# Reshaping a minibinder against a YbjN domain-containing protein

The target, from a YbjN domain-containing protein of Mycobacteriaceae: MATLADRLAAVLAEVLAVDSEPDGALTVRHDGTLASLRVVPIADDLELVSLTQILGWDLPLTMTLRQRAAEQADLSQLGTVTLVEKDAESADAMLRYNFPGTGLTDDALRTLVLLVLAKGVDIRGVLTG

The starting design, an 84-residue minibinder: MFEKLIEKQEKEVVSELYRRYRKSNEKSSRKLIRLYHWFDVMRIKARVIMLKSGKKGEDFEEEEKKVEEYMQEEKKKLKEILKQ

Modelled complex:
Amino acid sequence: MATLADRLAAVLAEVLAVDSEPDGALTVRHDGTLASLRVVPIADDLELVSLTQILGWDLPLTMTLRQRAAEQADLSQLGTVTLVEKDAESADAMLRYNFPGTGLTDDALRTLVLLVLAKGVDIRGVLTG
Amino acid sequence: MFEKLIEKQEKEVVSELYRRYRKSNEKSSRKLIRLYHWFDVMRIKARVIMLKSGKKGEDFEEEEKKVEEYMQEEKKKLKEILKQ
């Protein structure tokens, strides 16, 4: 039987540009954003699909950015929006989402990842617009 | 508490990588997102180790030691990657 990682890569390659990385991550591009996906074993019958999507690099760390990121984090139901502050003047913005992938159909995996990535694109528009 | 240590290490590593790669480009962006994600996974695994306690008696001390061992192994891998 194919592993969850193999299934994930195959399913996403049908609809996205997917790169398999040397460390086992999948890198995908969606509508101007970059995302990394990994399968994280938790228990014998539980594997998480972990998704991290960059919403913006080197954003000016202003009060407006902080307010918008906090608002989007409060509104988000599929993932956590965070700012990773690099110094007093800049941050990277990210969407992070983890979900149990064990037992999901290929269609469910595809749908959920695309839904999260699409939400990330919307949030990026709010943070950078 | 381990979450704060991971966050601090993440910030230091990311700052160093940005210093080396002052211009954004596709390959640097792929390395950065994978490094951010590696720290995310480390946070998840550390949490799982803590939650795997049989919350009976002093099992938390053993689980904390396992988390520390896991983090030390991950730090070694990170140092290898950064040496390049």

The site lay mostly on the target's β-strands. Ser36, Ser50 and Thr52 formed a polar centre beside hydrophobic Leu34 and Ile54. Around them lay an acidic patch (Asp19, Glu21, Asp23), a loop carrying Trp57 and Asp58, and a mixed flank including Val84, Lys86, Asp92 and Arg96. The binder rested its second helix across this surface, with its first helix reaching the flank.

Every structure and binding outcome here came from computation, not from experiment. Each mutant was built on the best design so far, called the parent, and replacements always refer to the binder.

## The hydrophobic patch and the Trp57 loop

All told, the variant with p.Glu10Asp and p.Ile33Leu was predicted to bind more weakly than the starting design, which remained the parent. In helix 2, Leu33 kept isoleucine's contacts with target Leu34, Ala35, Ser36 and Ile54, and added Thr52. In helix 1, Glu10 had only grazed target Arg96, and the shorter aspartate found no lasting partner. These small shifts did not explain the decline.

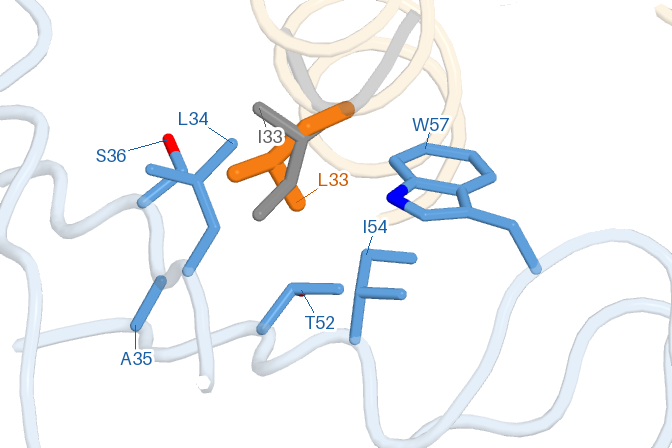
The p.Ile33Leu replacement, old side chain gray and new one orange, with target residues including Leu34, Thr52 and Ile54 in blue. Dashes in these pictures mark polar contacts in a single prediction; only those that persist from model to model count as bonds in the text.

A quick look at p.Ser24Arg: it was predicted to help binding. Ser24, in the binder's loop, had scarcely reached target Asp58. Arginine formed a salt bridge with that aspartate and lay against target Trp57, probably because its long, positive side chain suited both a carboxylate and an aromatic ring. This mutant became the parent.

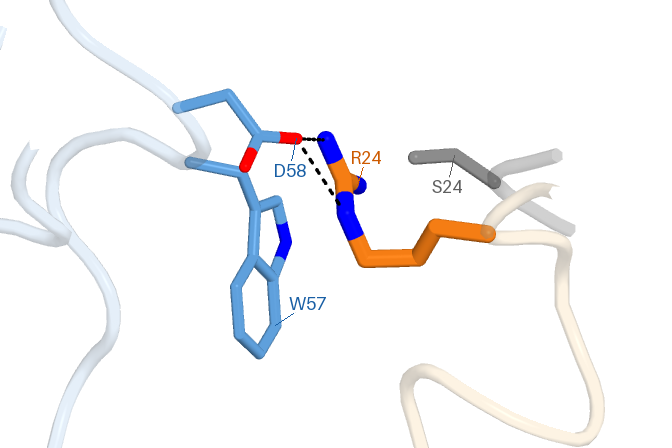
The p.Ser24Arg replacement beside target Trp57 and Asp58.

No appreciable effect on affinity was expected from p.Ile33Val with p.Trp38Arg, and the parent stayed. The smaller valine touched the same target residues as isoleucine. Binder Trp38 had rested on target Asp23 and Arg38; the new arginine paired with the former but brought positive charge near the latter. Attraction and repulsion may have offset each other.

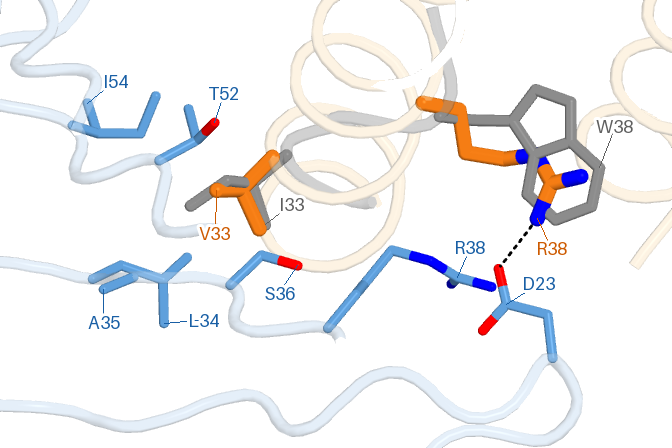
The p.Ile33Val and p.Trp38Arg replacements with target Asp23, Leu34, Arg38 and Ile54.

## The polar centre

The mutant combining p.Arg24Asn, p.Arg30Asn, p.Tyr36Ala and p.His37Gln was predicted to associate far less readily than the parent and was dropped. It could not be placed reliably on the target, so its new contacts were unknown. In the parent, Arg24 had paired with target Asp58, and Arg30 with target Asp19 and Glu21. Tyr36 had hydrogen-bonded to target Asp92, and His37 to target Ser36 and Ser50. Disturbing all these together was probably too much, though no single replacement could be blamed.

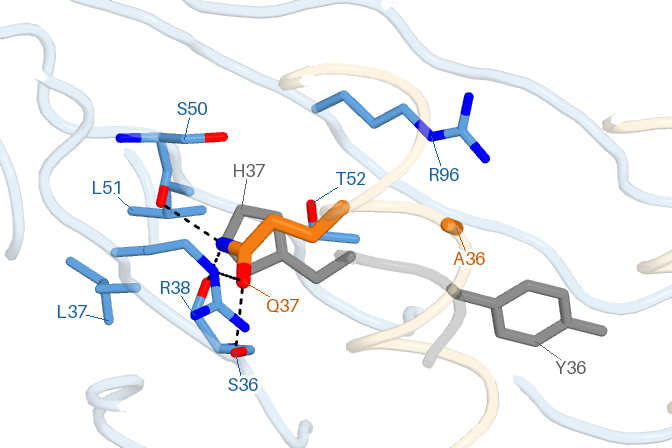
The p.His37Gln and p.Tyr36Ala replacements with target Ser36, Ser50, Thr52 and Arg96.

The mutant carrying p.Ile33Val, p.His37Asn, p.Trp38Arg and p.Asp40Thr was expected to bind more avidly than the parent, and all four replacements were carried forward. Binder His37 had spread across target residues 36–38 and 50–52. Asn37 covered less, keeping hydrogen bonds to target Ser50 and adding one to Thr52, previously a partner of binder Asp40. Thr40 hydrogen-bonded to target Arg96 in place of aspartate's salt bridge, while binder Glu10 now paired with that arginine. Since the replacements at 33 and 38 had been neutral together, those at 37 and 40 were the likelier contributors.

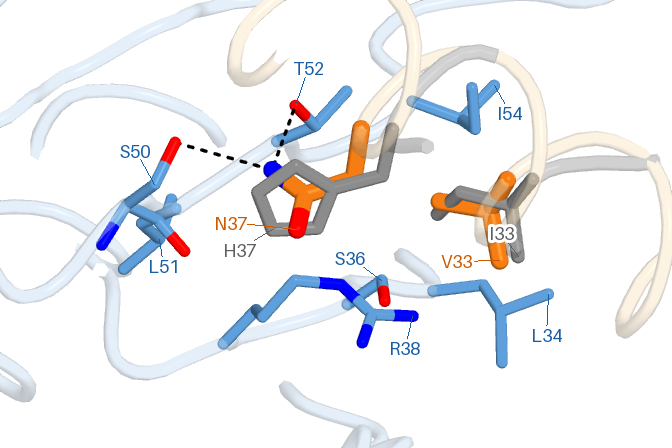
The p.His37Asn and p.Ile33Val replacements with target Ser36, Ser50, Thr52 and Ile54.

## The rim of the site

Taken together, p.Arg24Gln, p.Leu32Phe, p.Arg38Lys and p.Val48Leu gave weaker predicted binding and were not kept. Gln24 still touched target Trp57 but lacked the salt bridge to Asp58. Lys38 lost the bridge to target Asp23 while staying near the target's positive Arg38. The larger Phe32 and Leu48 merely retained their target partners, Trp57 and Ile42. The missing charge pairs offered the most plausible explanation.

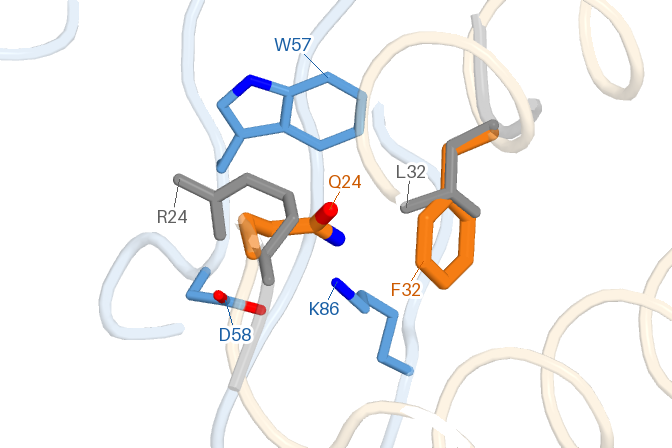
The p.Arg24Gln and p.Leu32Phe replacements with target Trp57, Asp58 and Lys86.

In brief, p.Leu32Asn seemed binding-neutral in the prediction, so leucine stayed. Asparagine leaned on target Trp57 as leucine had, suggesting that this contact did not require a hydrophobic side chain. Hydrogen bonds from binder Tyr18 to target Asp92 and from binder Thr40 to target Arg96 disappeared without evident cost.

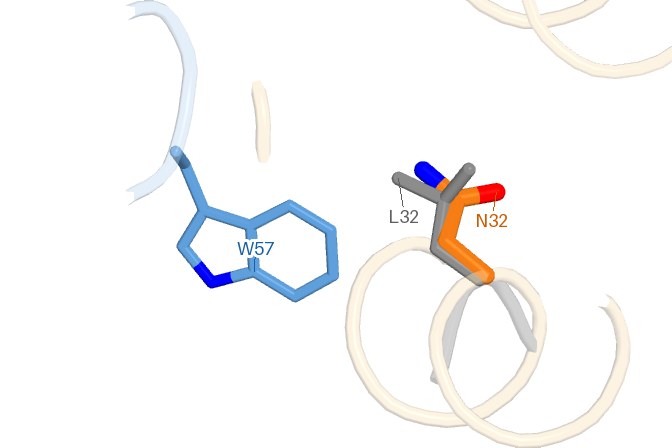
The p.Leu32Asn replacement beside target Trp57.

The computed effect on affinity of p.Arg24Glu with p.Lys52Arg was detrimental, and neither was retained. Glu24 lost arginine's hold on target Trp57 and Asp58, as might happen when one carboxylate approaches another. Binder Lys52 had only brushed target Ile42, whereas Arg52 hydrogen-bonded to its backbone. That gain apparently could not compensate for reversing the loop's charge at position 24.

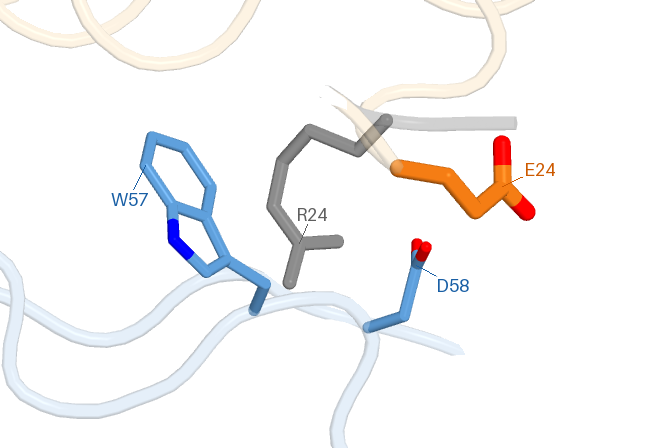
The p.Arg24Glu replacement with target Trp57 and Asp58.

With p.Ser29Ala and p.Arg34Ile, the binder was modelled to associate about as readily as the parent, which stayed in place. Ala29 preserved serine's contact with target Trp57. Ile34 still touched target Glu21 but gave up the salt bridges to Glu21 and Asp23. New packing, of binder Arg30 on target Thr27 and binder Leu32 on target Ile54, may have compensated, or those bridges may have contributed little.

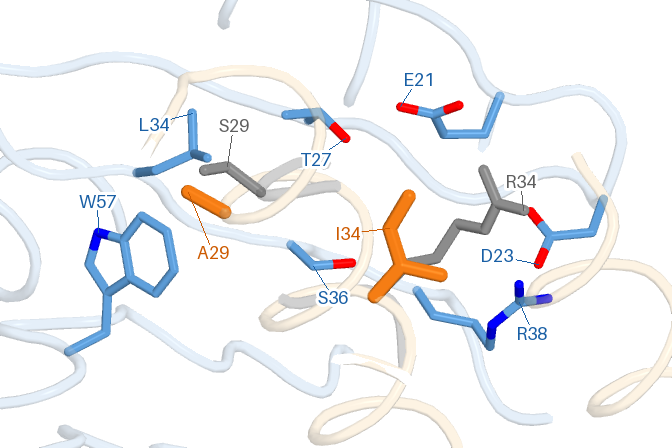
The p.Arg34Ile and p.Ser29Ala replacements with target Glu21, Asp23 and Trp57.

The p.Tyr18Thr mutant was expected to bind much as the parent did and was not adopted. Tyr18, in helix 1, had lain against target Lys86 and Asp92 and hydrogen-bonded to the latter. Threonine hardly reached Lys86, so the tyrosine's contacts appeared dispensable in this setting.

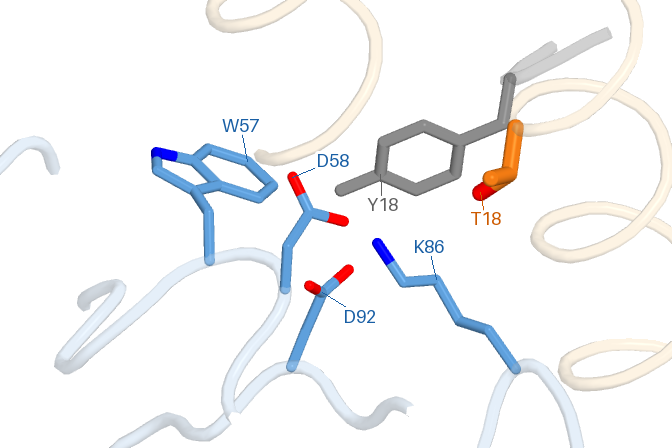
The p.Tyr18Thr replacement with target residues including Lys86 and Asp92.

## Around target Ser50 and Thr52

Overall, the p.Asn37Phe variant was predicted to bind far more weakly, and asparagine stayed. Phenylalanine contacted target Ser36, Leu37, Arg38 and Ser50, but its ring could not reproduce the hydrogen bonds to Ser50 and Thr52. Covering polar groups without offering them partners is generally costly, and probably was here.

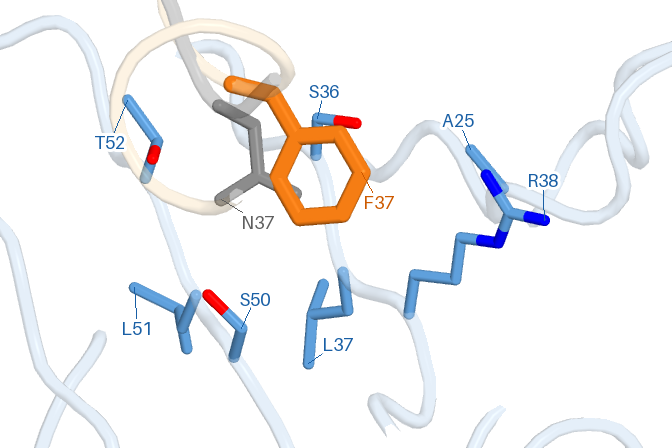
The p.Asn37Phe replacement with target Ser36, Arg38, Ser50 and Thr52.

The short verdict on p.Asn37His, which restored the starting residue, was that it hurt predicted binding; the parent stood. Histidine hydrogen-bonded to target Ser36 and Ser50 and packed more widely than asparagine, yet lacked the hydrogen bond to Thr52. Binder Val33 also lost contact with that threonine. This single replacement isolated asparagine's advantage in this parent, suggesting that a compact, well-placed polar group mattered more than breadth of contact.

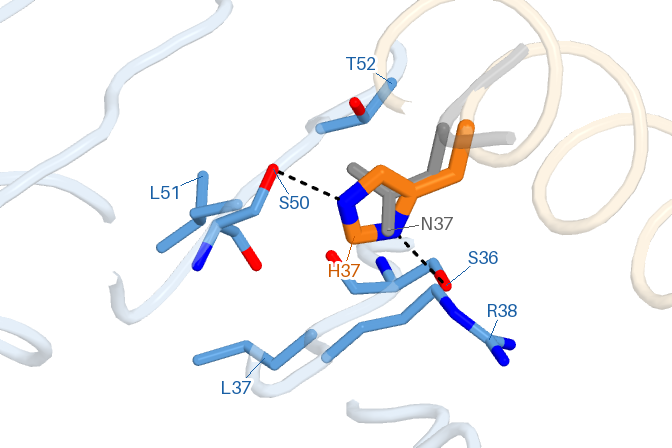
The p.Asn37His replacement with target Ser36, Ser50 and Thr52.

For p.Tyr36Trp with p.Asn37Leu, the modelled effect on affinity was unfavourable, and both were discarded. Trp36 stayed on target Val84 and Met94 but lost tyrosine's contact with Ile54 and hydrogen bond to Asp92. Leu37, close to asparagine in size, packed broadly but had no polar tip for target Ser50 and Thr52. Binder Glu10 also lost its bridge to target Arg96. Lost polar pairing was a likely cause, though the two replacements could not be separated.

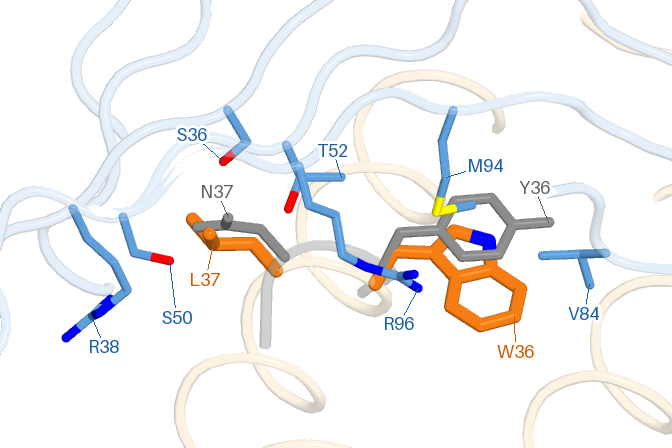
The p.Asn37Leu and p.Tyr36Trp replacements with target Ser50, Thr52, Val84 and Met94.

## The tips of helix 2 and the flank

The p.Glu26Lys variant was computed to associate about as readily as the parent, which was retained. Glu26, near the start of helix 2, had formed a salt bridge with target Arg29, whereas lysine made no persistent contact. That peripheral pair therefore seemed to contribute little.

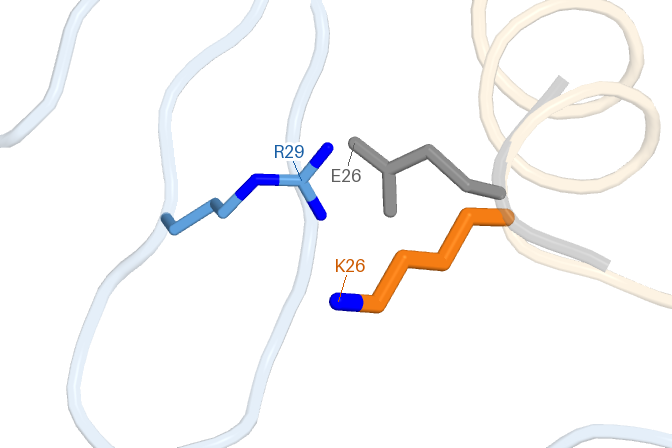
The p.Glu26Lys replacement with target Arg29.

The mutant with p.Lys52Met and p.Gly54Arg was predicted to bind more avidly and became the parent. Contacts did not explain this. Lys52 had only skimmed target Ile42, neither new residue steadily touched the target, and binder Asn37 lost its hydrogen bond to the backbone of target Ser50. Replacing glycine can stabilize a helix, but that remained conjecture here.

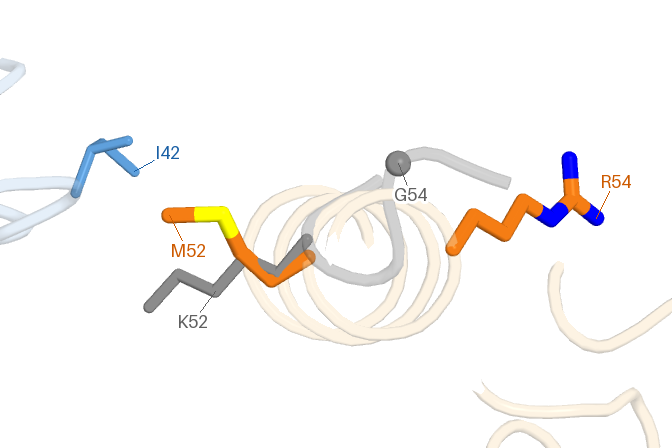
The p.Lys52Met and p.Gly54Arg replacements with target Ile42.

All told, the variant with p.Glu10Phe, p.Lys11His, p.Arg24Tyr and p.Arg43Thr was predicted to bind more weakly than the parent and was set aside. Phe10 kept contact with target Val84 but lost the bridge to Arg96. Tyr24 lay against target Trp57 and Asp58 and hydrogen-bonded to Lys86, but offered no positive charge. His11 and Thr43 made no stable contacts, where Lys11 had grazed the target and Arg43 had sat near its like-charged Arg96. The lost salt bridges, along with hydrogen bonds lost elsewhere, may have outweighed any relief from that repulsion.

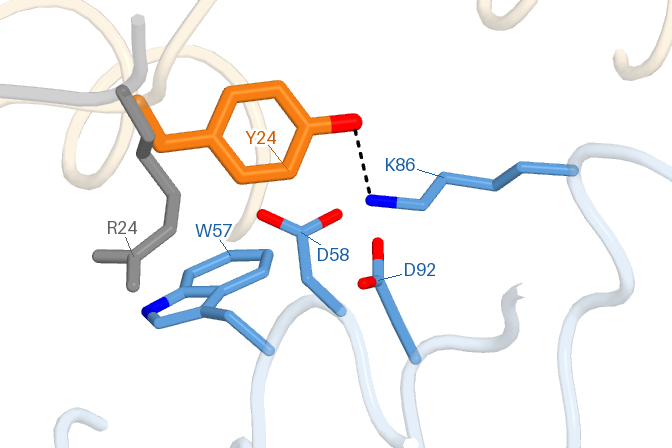
The p.Arg24Tyr replacement with target Trp57, Asp58, Lys86 and Asp92.

## The interface as a whole

The best design overall: MFEKLIEKQEKEVVSELYRRYRKRNEKSSRKLVRLYNRFTVMRIKARVIMLMSRKKGEDFEEEEKKVEEYMQEEKKKLKEILKQ

It carried p.Ser24Arg, p.Ile33Val, p.His37Asn, p.Trp38Arg, p.Asp40Thr, p.Lys52Met and p.Gly54Arg. Its predicted binding was far better than the starting design's, and its interface was modelled with confidence.

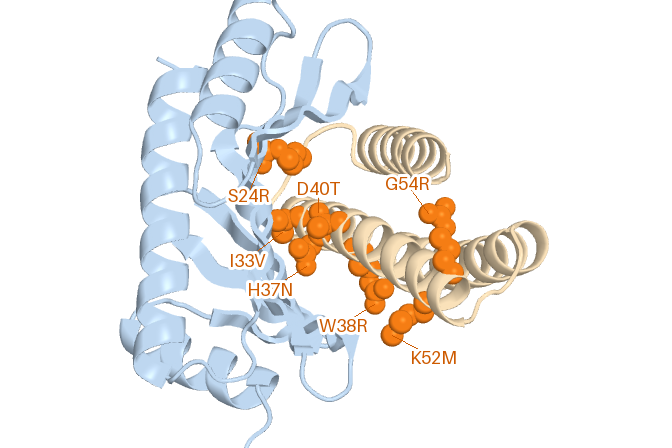
The whole final complex, with the target pale blue, the binder pale orange and side chains that differ from the start as orange spheres.

The predictions most clearly favoured two binder residues: arginine at 24, meeting target Trp57 and Asp58, and compact, polar asparagine at 37, hydrogen-bonding to target Ser50 and Thr52. With less direct support, they favoured a β-branched hydrophobic residue at 33 against target Leu34 and Ile54, tyrosine at 36 reaching target Asp92, and Glu10 and Thr40 as partners for target Arg96. Binder Met52 and Arg54 helped as a pair, for unclear reasons, while positions 18, 26, 29, 32 and 34 tolerated the replacements tried. The predictions argued against a bulky or nonpolar side chain at 37, and against giving up the positive charge at 24.